Designing a minibinder against the U8 snoRNA-decapping enzyme

The binder covers a mixed surface on the U8 snoRNA-decapping enzyme of Macrostomum lignano. Strands supply hydrophobic side chains, a histidine and an arginine, while the surrounding loops and a helix carry many acidic residues.

Target sequence: MLKELSYSESFAPEYSSLTRAAHLMLHSRLPERQVFGTPSQHAVLMGLRFDGCLGFIGGLIDADDASVEAGLAREIREEIGAELAPTKEHFLCAHVNLDSGIVLYFYTMSVPQELFCSIEKAAAAWHDHGHETLGCVRVPCYRLASNPMLGIVAFMRHNFVGNARQQLAAGLVRAEAFTAEEMRQILLDAEH

Starting binder, 64 residues: MSMRKFVEFLRRVSREYRDKHGILSTEHYEELERILKRHVAKYAAENGVPAKNVWSMFLNFGYL

In silico complex, binder last:
Amino acid sequence: MLKELSYSESFAPEYSSLTRAAHLMLHSRLPERQVFGTPSQHAVLMGLRFDGCLGFIGGLIDADDASVEAGLAREIREEIGAELAPTKEHFLCAHVNLDSGIVLYFYTMSVPQELFCSIEKAAAAWHDHGHETLGCVRVPCYRLASNPMLGIVAFMRHNFVGNARQQLAAGLVRAEAFTAEEMRQILLDAEH
Amino acid sequence: MSMRKFVEFLRRVSREYRDKHGILSTEHYEELERILKRHVAKYAAENGVPAKNVWSMFLNFGYL
Repeated sequence: MLKELSYSESFAPEYSSLTRAAHLMLHSRLPERQVFGTPSQHAVLMGLRFDGCLGFIGGLIDADDASVEAGLAREIREEIGAELAPTKEHFLCAHVNLDSGIVLYFYTMSVPQELFCSIEKAAAAWHDHGHETLGCVRVPCYRLASNPMLGIVAFMRHNFVGNARQQLAAGLVRAEAFTAEEMRQILLDAEH
Repeated sequence: MSMRKFVEFLRRVSREYRDKHGILSTEHYEELERILKRHVAKYAAENGVPAKNVWSMFLNFGYL
């Protein structure tokens, strides 16, 4: 179904006619933050969609965009009014879904707390808010101390658009919110 | 027309429909869906792709 590609593999001639999308995991470190005694040291932004699924900011790109990164920046500016400039250094992974005919690029970008919070505060001004976009969501990047099946495990049980659950898992490992082994266990726990 | 531009067009059709009608009834949403699906069918035929894939692309990647 989904096949992981390197950045360069994504431009192979066999994929030249496919639709492309790029999405961003915006995140920030929140040192010493806690929620009812549980450390909550990472903020990660997602949005709630009209269909009740969770998704990342970003969207479709095409050949008129100067690059995948330029298209991603354009989509983010159009959706949420934020001037973010992802670079190739922010690239995490790409995937192709040949059944749906799409190549999916995923980026992560760490920003200072103040910028992250200002983007959250502006959620009511997002372009499609109140219609196809229902609000922003901060991902609980922790297992709750009183019940480790709550927090991130409960969050991973929600519905995600496309491959966004897999993207979130990869992004959280890159951001060092969890180790790869911890994330693997989180995903297993969420299946139940 | 690229899938990106077509999806942007569908978003504009949807936004303009909502702007014209204000609070939408069930009947309005049924009409809007028919309008959007007519455009999808035409695009799909012109580009040699399944209409269901174009519709899914719009719903899954046109917003957020």

All structures and outcomes here come from calculation, and no affinity has been measured. Every step mutates the binder and is compared with the reference, the best design so far, which is initially the starting sequence.

Problem 1. In the binder's first helix, Lys5 forms salt bridges with target Asp62 and Asp64, while Arg18 hydrogen-bonds to and rests against target His131 and pairs with Glu132. What happens if we change lysine 5 to arginine and arginine 18 to leucine?

Solution. Predicted binding is greatly reduced. Arg5 keeps only Asp64, and Leu18 touches His131 but cannot hydrogen-bond or pair with an acid. Losing polar partners at both ends of the helix is a plausible cause, though the mutations cannot be judged separately.

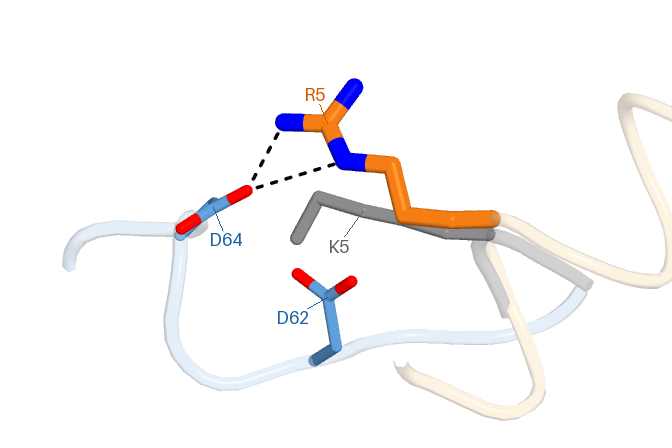
Lysine 5 to arginine beside target Asp62 and Asp64, with the old side chain gray, the new one orange and target residues blue. Only one of the repeated predictions is pictured each time, with dashes for its possible hydrogen bonds; the text goes by what most predictions agree on, which may be fewer bonds.

Problem 2. Asn60, in the binder's third helix, lies against target Val161 and hydrogen-bonds through its backbone to target Arg49. How does asparagine 60 to leucine fare?

Solution. It ranks worse. The backbone bond survives, but the Val161 contact disappears despite the more hydrophobic side chain. Perhaps the compact asparagine fits this spot more easily.

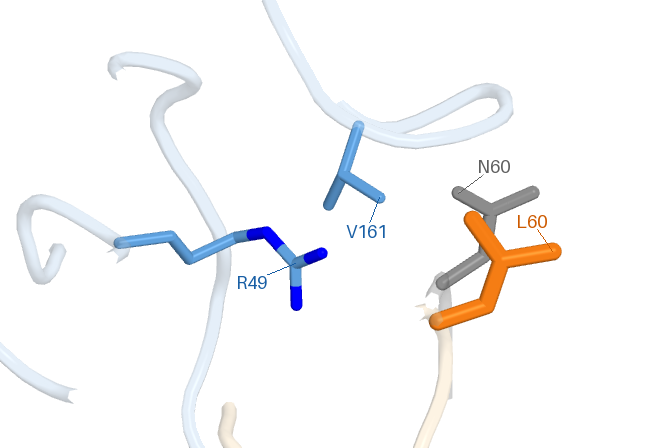
Asparagine 60 to leucine, with target Arg49 and Val161.

Problem 3. Binder Met3, early in the first helix, touches target Thr19. Binder Phe61, in the third, nestles among target His23, Leu60, Ile102 and Leu104. What follows from methionine 3 to asparagine with phenylalanine 61 to histidine?

Solution. The calculation strongly disfavors the pair. Asn3 hydrogen-bonds to Thr19 and His61 makes a backbone hydrogen bond with His23, but the earlier packing is gone. The new bonds probably cannot repay the lost nonpolar contact, although each mutation's share is unknown.

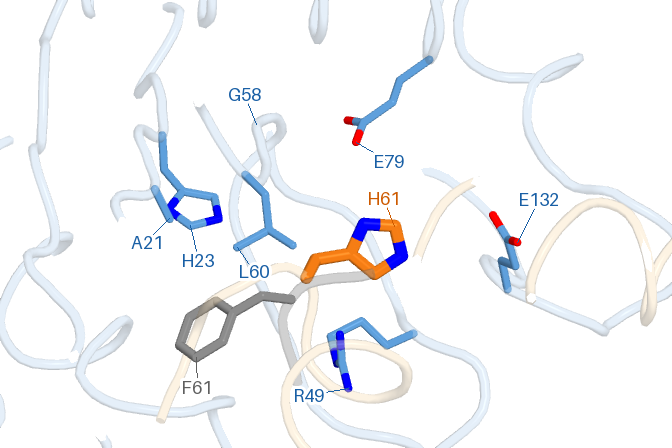
Phenylalanine 61 to histidine, with target residues including Ala21, His23, Arg49 and Leu60.

Problem 4. Val7, on the binder's first helix, sits against target Leu60. What does valine 7 to arginine do?

Solution. It is predicted to impair binding severely. Arg7 still touches Leu60 and gains a salt bridge with target Glu132, but binder Arg4 loses target Ile61 and Asp65. A long, charged side chain beside this leucine may disturb how the helix sits.

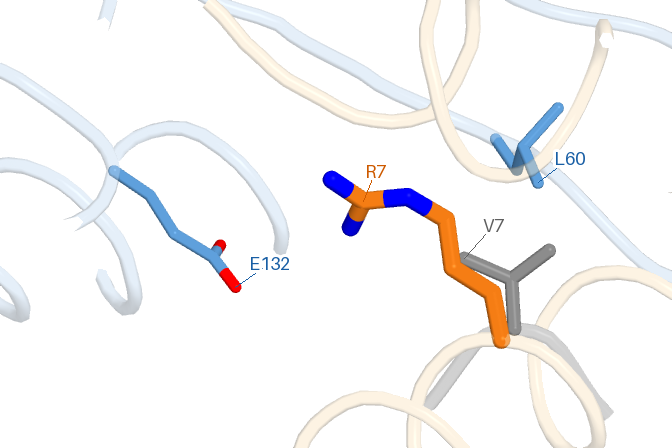
Valine 7 to arginine, with target Leu60 and Glu132.

Problem 5. Binder Ser2, just ahead of the first helix, touches target Asp62 and hydrogen-bonds to it. What should we expect from serine 2 to glutamate?

Solution. The design ranks far worse. Glu2 remains against Asp62, but the hydrogen bond gives way to neighboring negative charges, whose repulsion is the likely reason.

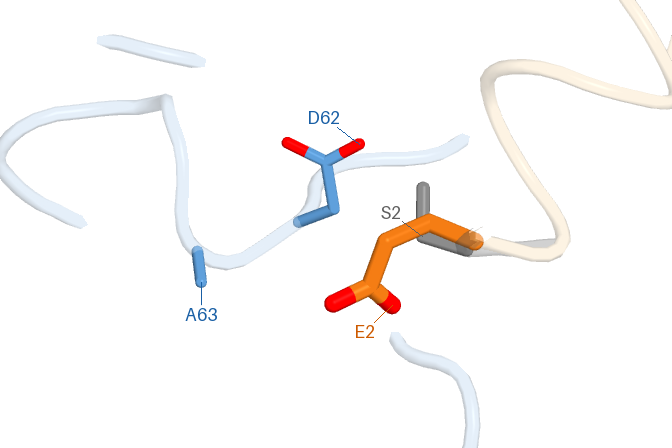
Serine 2 to glutamate, with target Asp62 and Ala63.

Problem 6. Binder Arg4 lies along target Leu60, Ile61, Asp62 and the like-charged Arg74, forming salt bridges with Asp62 and Asp65. Its neighbor Met3 touches target Thr19. What comes of methionine 3 to glutamine with arginine 4 to leucine?

Solution. Predicted binding falls sharply. The calculation cannot place the binder reliably, so there are no new contacts to interpret. Leucine cannot pair with aspartates, which may matter, but position 3 changes too.

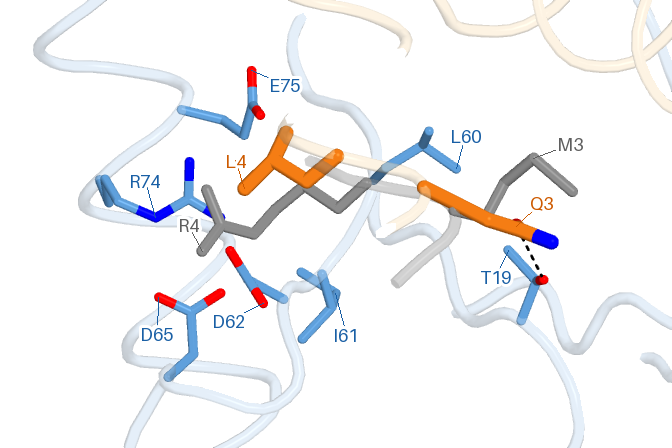
Arginine 4 to leucine and methionine 3 to glutamine, with target residues including Thr19, Leu60, Asp62 and Asp65.

Problem 7. Tyr63, in the binder's tail, rests on target Asp128 and Glu132, and its backbone bonds to target Arg49. Binder Lys5 pairs with target Asp62 and Asp64. How about lysine 5 to arginine with tyrosine 63 to phenylalanine?

Solution. This combination is disfavored by the calculation. Arg5 again holds only Asp64. Phe63 keeps Arg49 and Glu132 but exchanges Asp128 for target Phe50. Either lost contact could contribute, so these conservative mutations share the suspicion.

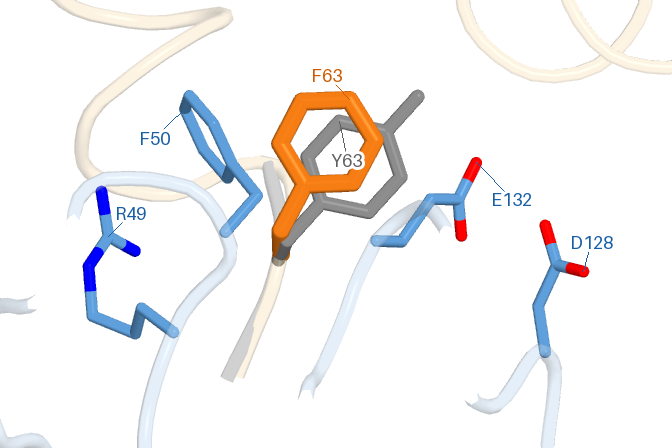
Tyrosine 63 to phenylalanine, with target Arg49, Phe50, Asp128 and Glu132.

Problem 8. Return to binder Arg4, with its packing around target Leu60 and its salt bridges to Asp62 and Asp65. What does arginine 4 to asparagine do alone?

Solution. Predicted binding is greatly reduced, and no dependable arrangement of the complex emerges. This time the effect belongs to position 4. Asparagine is short and neutral, which suggests that the site needs arginine's reach, its charge or both.

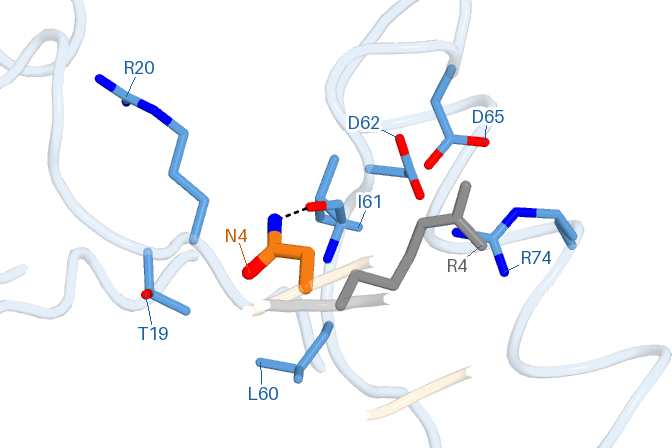
Arginine 4 to asparagine, with target residues including Leu60, Ile61, Asp62, Asp65 and Arg74.

Problem 9. Binder Tyr63 contacts target Asp128 and Glu132 and makes a backbone bond to Arg49. How does tyrosine 63 to threonine compare?

Solution. It is predicted to impair binding. Thr63 touches target Phe50 and Glu132 but loses Asp128 and the Arg49 bond. Phenylalanine also gave up Asp128, so the site may prefer a ring and a hydroxyl together.

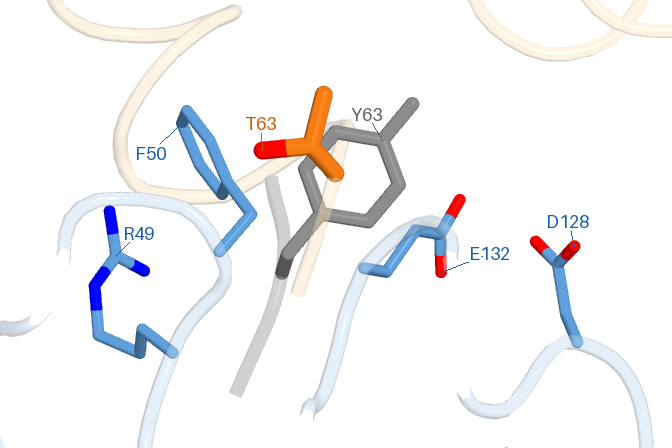
Tyrosine 63 to threonine, with target Arg49, Phe50, Asp128 and Glu132.

Problem 10. Binder Arg18 engages target His131 and Glu132, and binder Asn60 engages target Arg49 and Val161. What results from arginine 18 to asparagine with asparagine 60 to arginine?

Solution. The pair ranks worse. Asn18 finds no lasting partner, whereas Arg60 preserves both of its predecessor's contacts. The loss at position 18 is the more visible explanation, but a bulky positive residue near target Arg49 could also be costly.

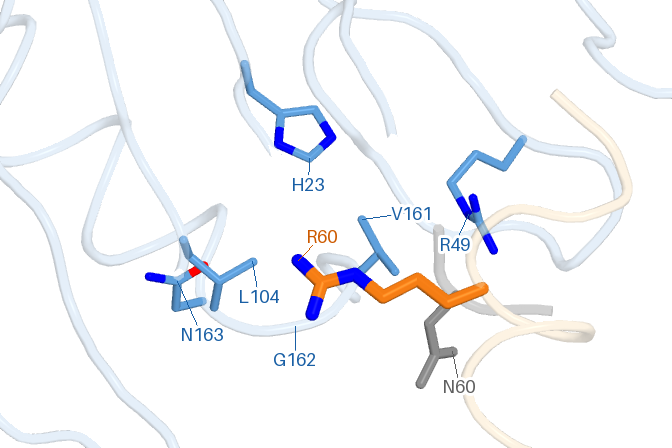
Asparagine 60 to arginine, with target residues including Arg49, Val161 and Gly162.

Problem 11. In the binder's third helix, Leu59 touches target Phe50, Asn60 touches target Val161, and both backbones bond to target Arg49. What about leucine 59 to phenylalanine with asparagine 60 to glutamine?

Solution. The calculation disfavors this heavily. Both new residues keep those contacts, so the local picture does not explain the result. Elsewhere, binder Met57 loses target Thr19 and binder Arg11 loses target Asp128, perhaps because the larger side chains shift the binder.

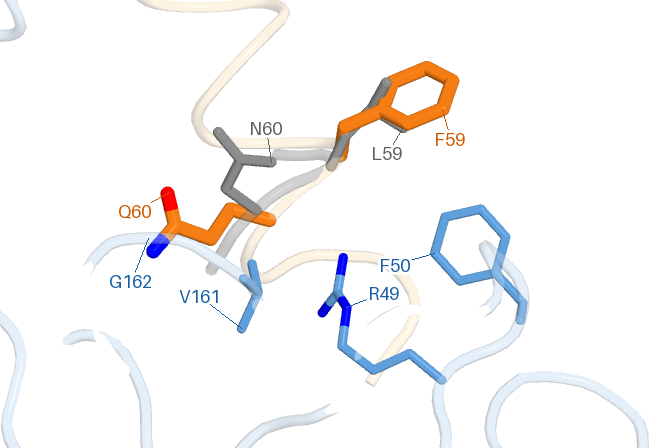
Asparagine 60 to glutamine and leucine 59 to phenylalanine, with target Arg49, Phe50, Val161 and Gly162.

Problem 12. Met57, also in the binder's third helix, reaches target Thr19, Leu60 and Ile102. What is the effect of methionine 57 to threonine?

Solution. Predicted binding is improved, and this design becomes the reference. Thr57 touches only Leu60, and binder Arg4 loses its salt bridge to target Asp65, so the contacts do not account for the gain. Possibly a shorter, branched side chain fits more comfortably than flexible methionine.

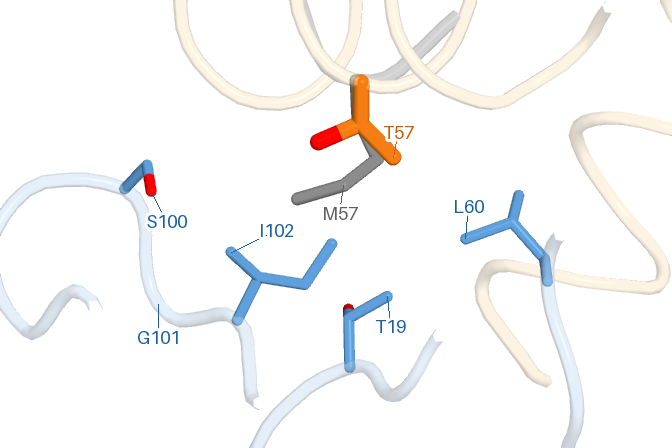
Methionine 57 to threonine, with target residues including Thr19, Leu60 and Ile102.

Problem 13. In the new reference, binder Met3 still touches target Thr19, and Arg4 still packs around target Leu60 and pairs with Asp62. What happens with methionine 3 to histidine and arginine 4 to aspartate?

Solution. The design ranks far worse, and its placement on the target is too uncertain to read. An aspartate would probably be repelled by this acidic loop, consistent with the other replacements of Arg4. The histidine's contribution is unresolved.

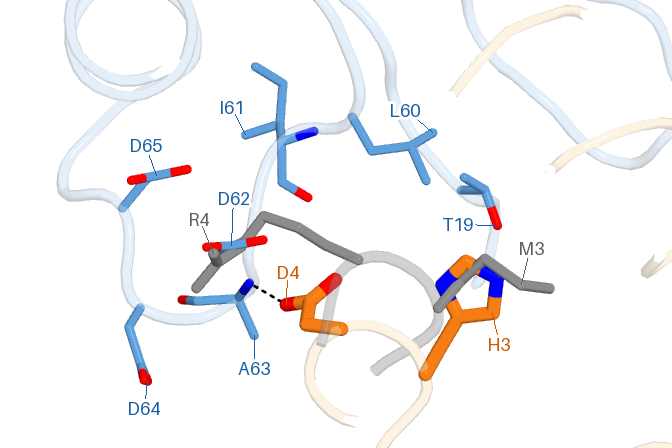
Arginine 4 to aspartate and methionine 3 to histidine, with target residues including Thr19, Asp62, Asp64 and Asp65.

Problem 14. Arg11, in the binder's first helix, forms a salt bridge with target Asp128, and binder Thr57 touches target Leu60. How do arginine 11 to lysine and threonine 57 to isoleucine fare together?

Solution. They are favored by the calculation, and both pass into the reference. Lys11 only grazes Asp128, while Ile57 keeps Leu60 and regains target Thr19. Isoleucine is branched like threonine but offers more nonpolar surface, which may suit this patch. Still, neither mutation can be credited alone.

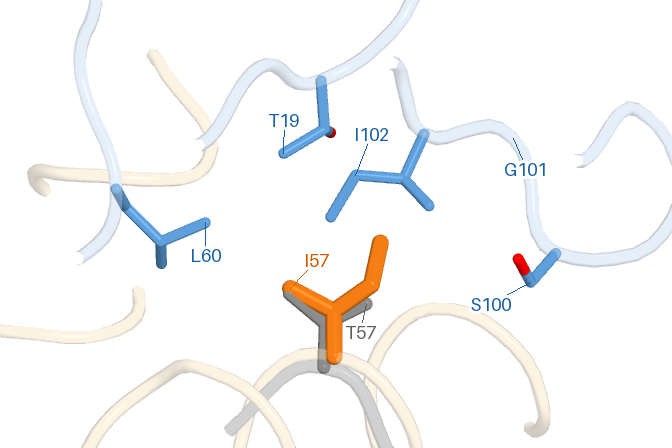
Threonine 57 to isoleucine, with target residues including Thr19, Leu60 and Ile102.

Problem 15. Binder Met3 continues to rest on target Thr19. What does methionine 3 to proline do?

Solution. Predicted binding drops steeply. Pro3 hardly reaches target Thr19 or Leu60, binder Ile57 loses Thr19, and binder Lys5 loses target Asp62. Proline's short, rigid ring probably cannot replace methionine's packing and may alter the start of the helix.

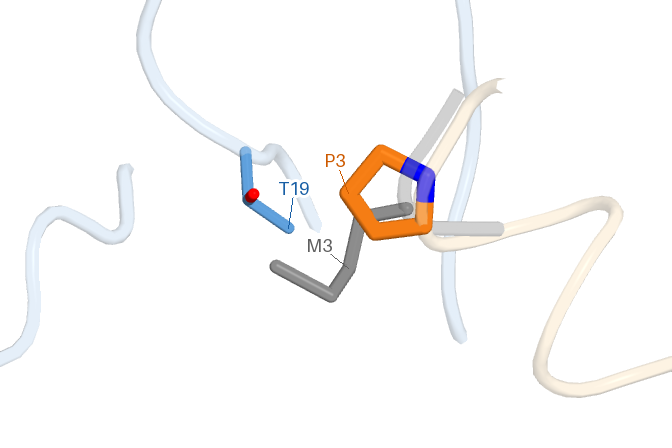
Methionine 3 to proline, with target Thr19.

The best design overall comes from step 14. It differs from the start by arginine 11 to lysine and methionine 57 to isoleucine, ranks better, and has a confidently predicted interface.

Final binder: MSMRKFVEFLKRVSREYRDKHGILSTEHYEELERILKRHVAKYAAENGVPAKNVWSIFLNFGYL

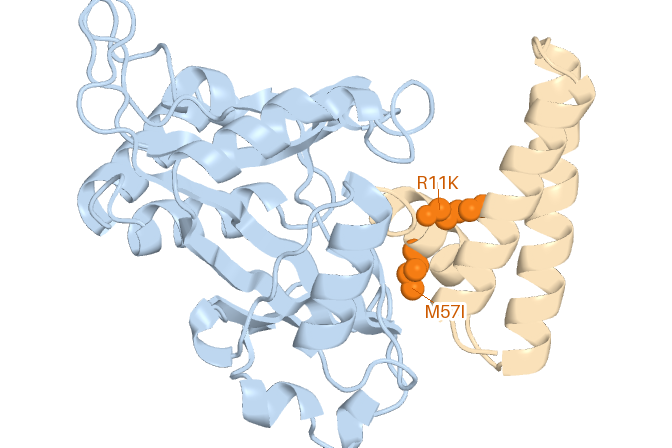
The whole final complex, with the target pale blue, the binder pale orange and side chains that differ from the start as orange spheres.

What, then, does this target want? At its acidic loop around Asp62 and Asp64, the predictions favor binder Arg4, supported by a small hydrogen-bonding Ser2 and, less certainly, Lys5. On the patch around target Thr19, Leu60 and Ile102, they favor methionine at binder position 3, a small nonpolar residue at 7, a compact branched one at 57 and, judging from a paired mutation, phenylalanine at 61.

Around target Arg49, the predictions favor keeping binder Leu59, Asn60 and Tyr63, whose backbones bond to it, as does that of binder Leu64 in the final model. Binder Arg18 appears to suit target His131 and Glu132, although it was never changed alone. The calculations argue against acids near target Asp62, any of the tested replacements for binder Met3 or Arg4, a long charged residue at position 7, and bulkier side chains at 59 and 60.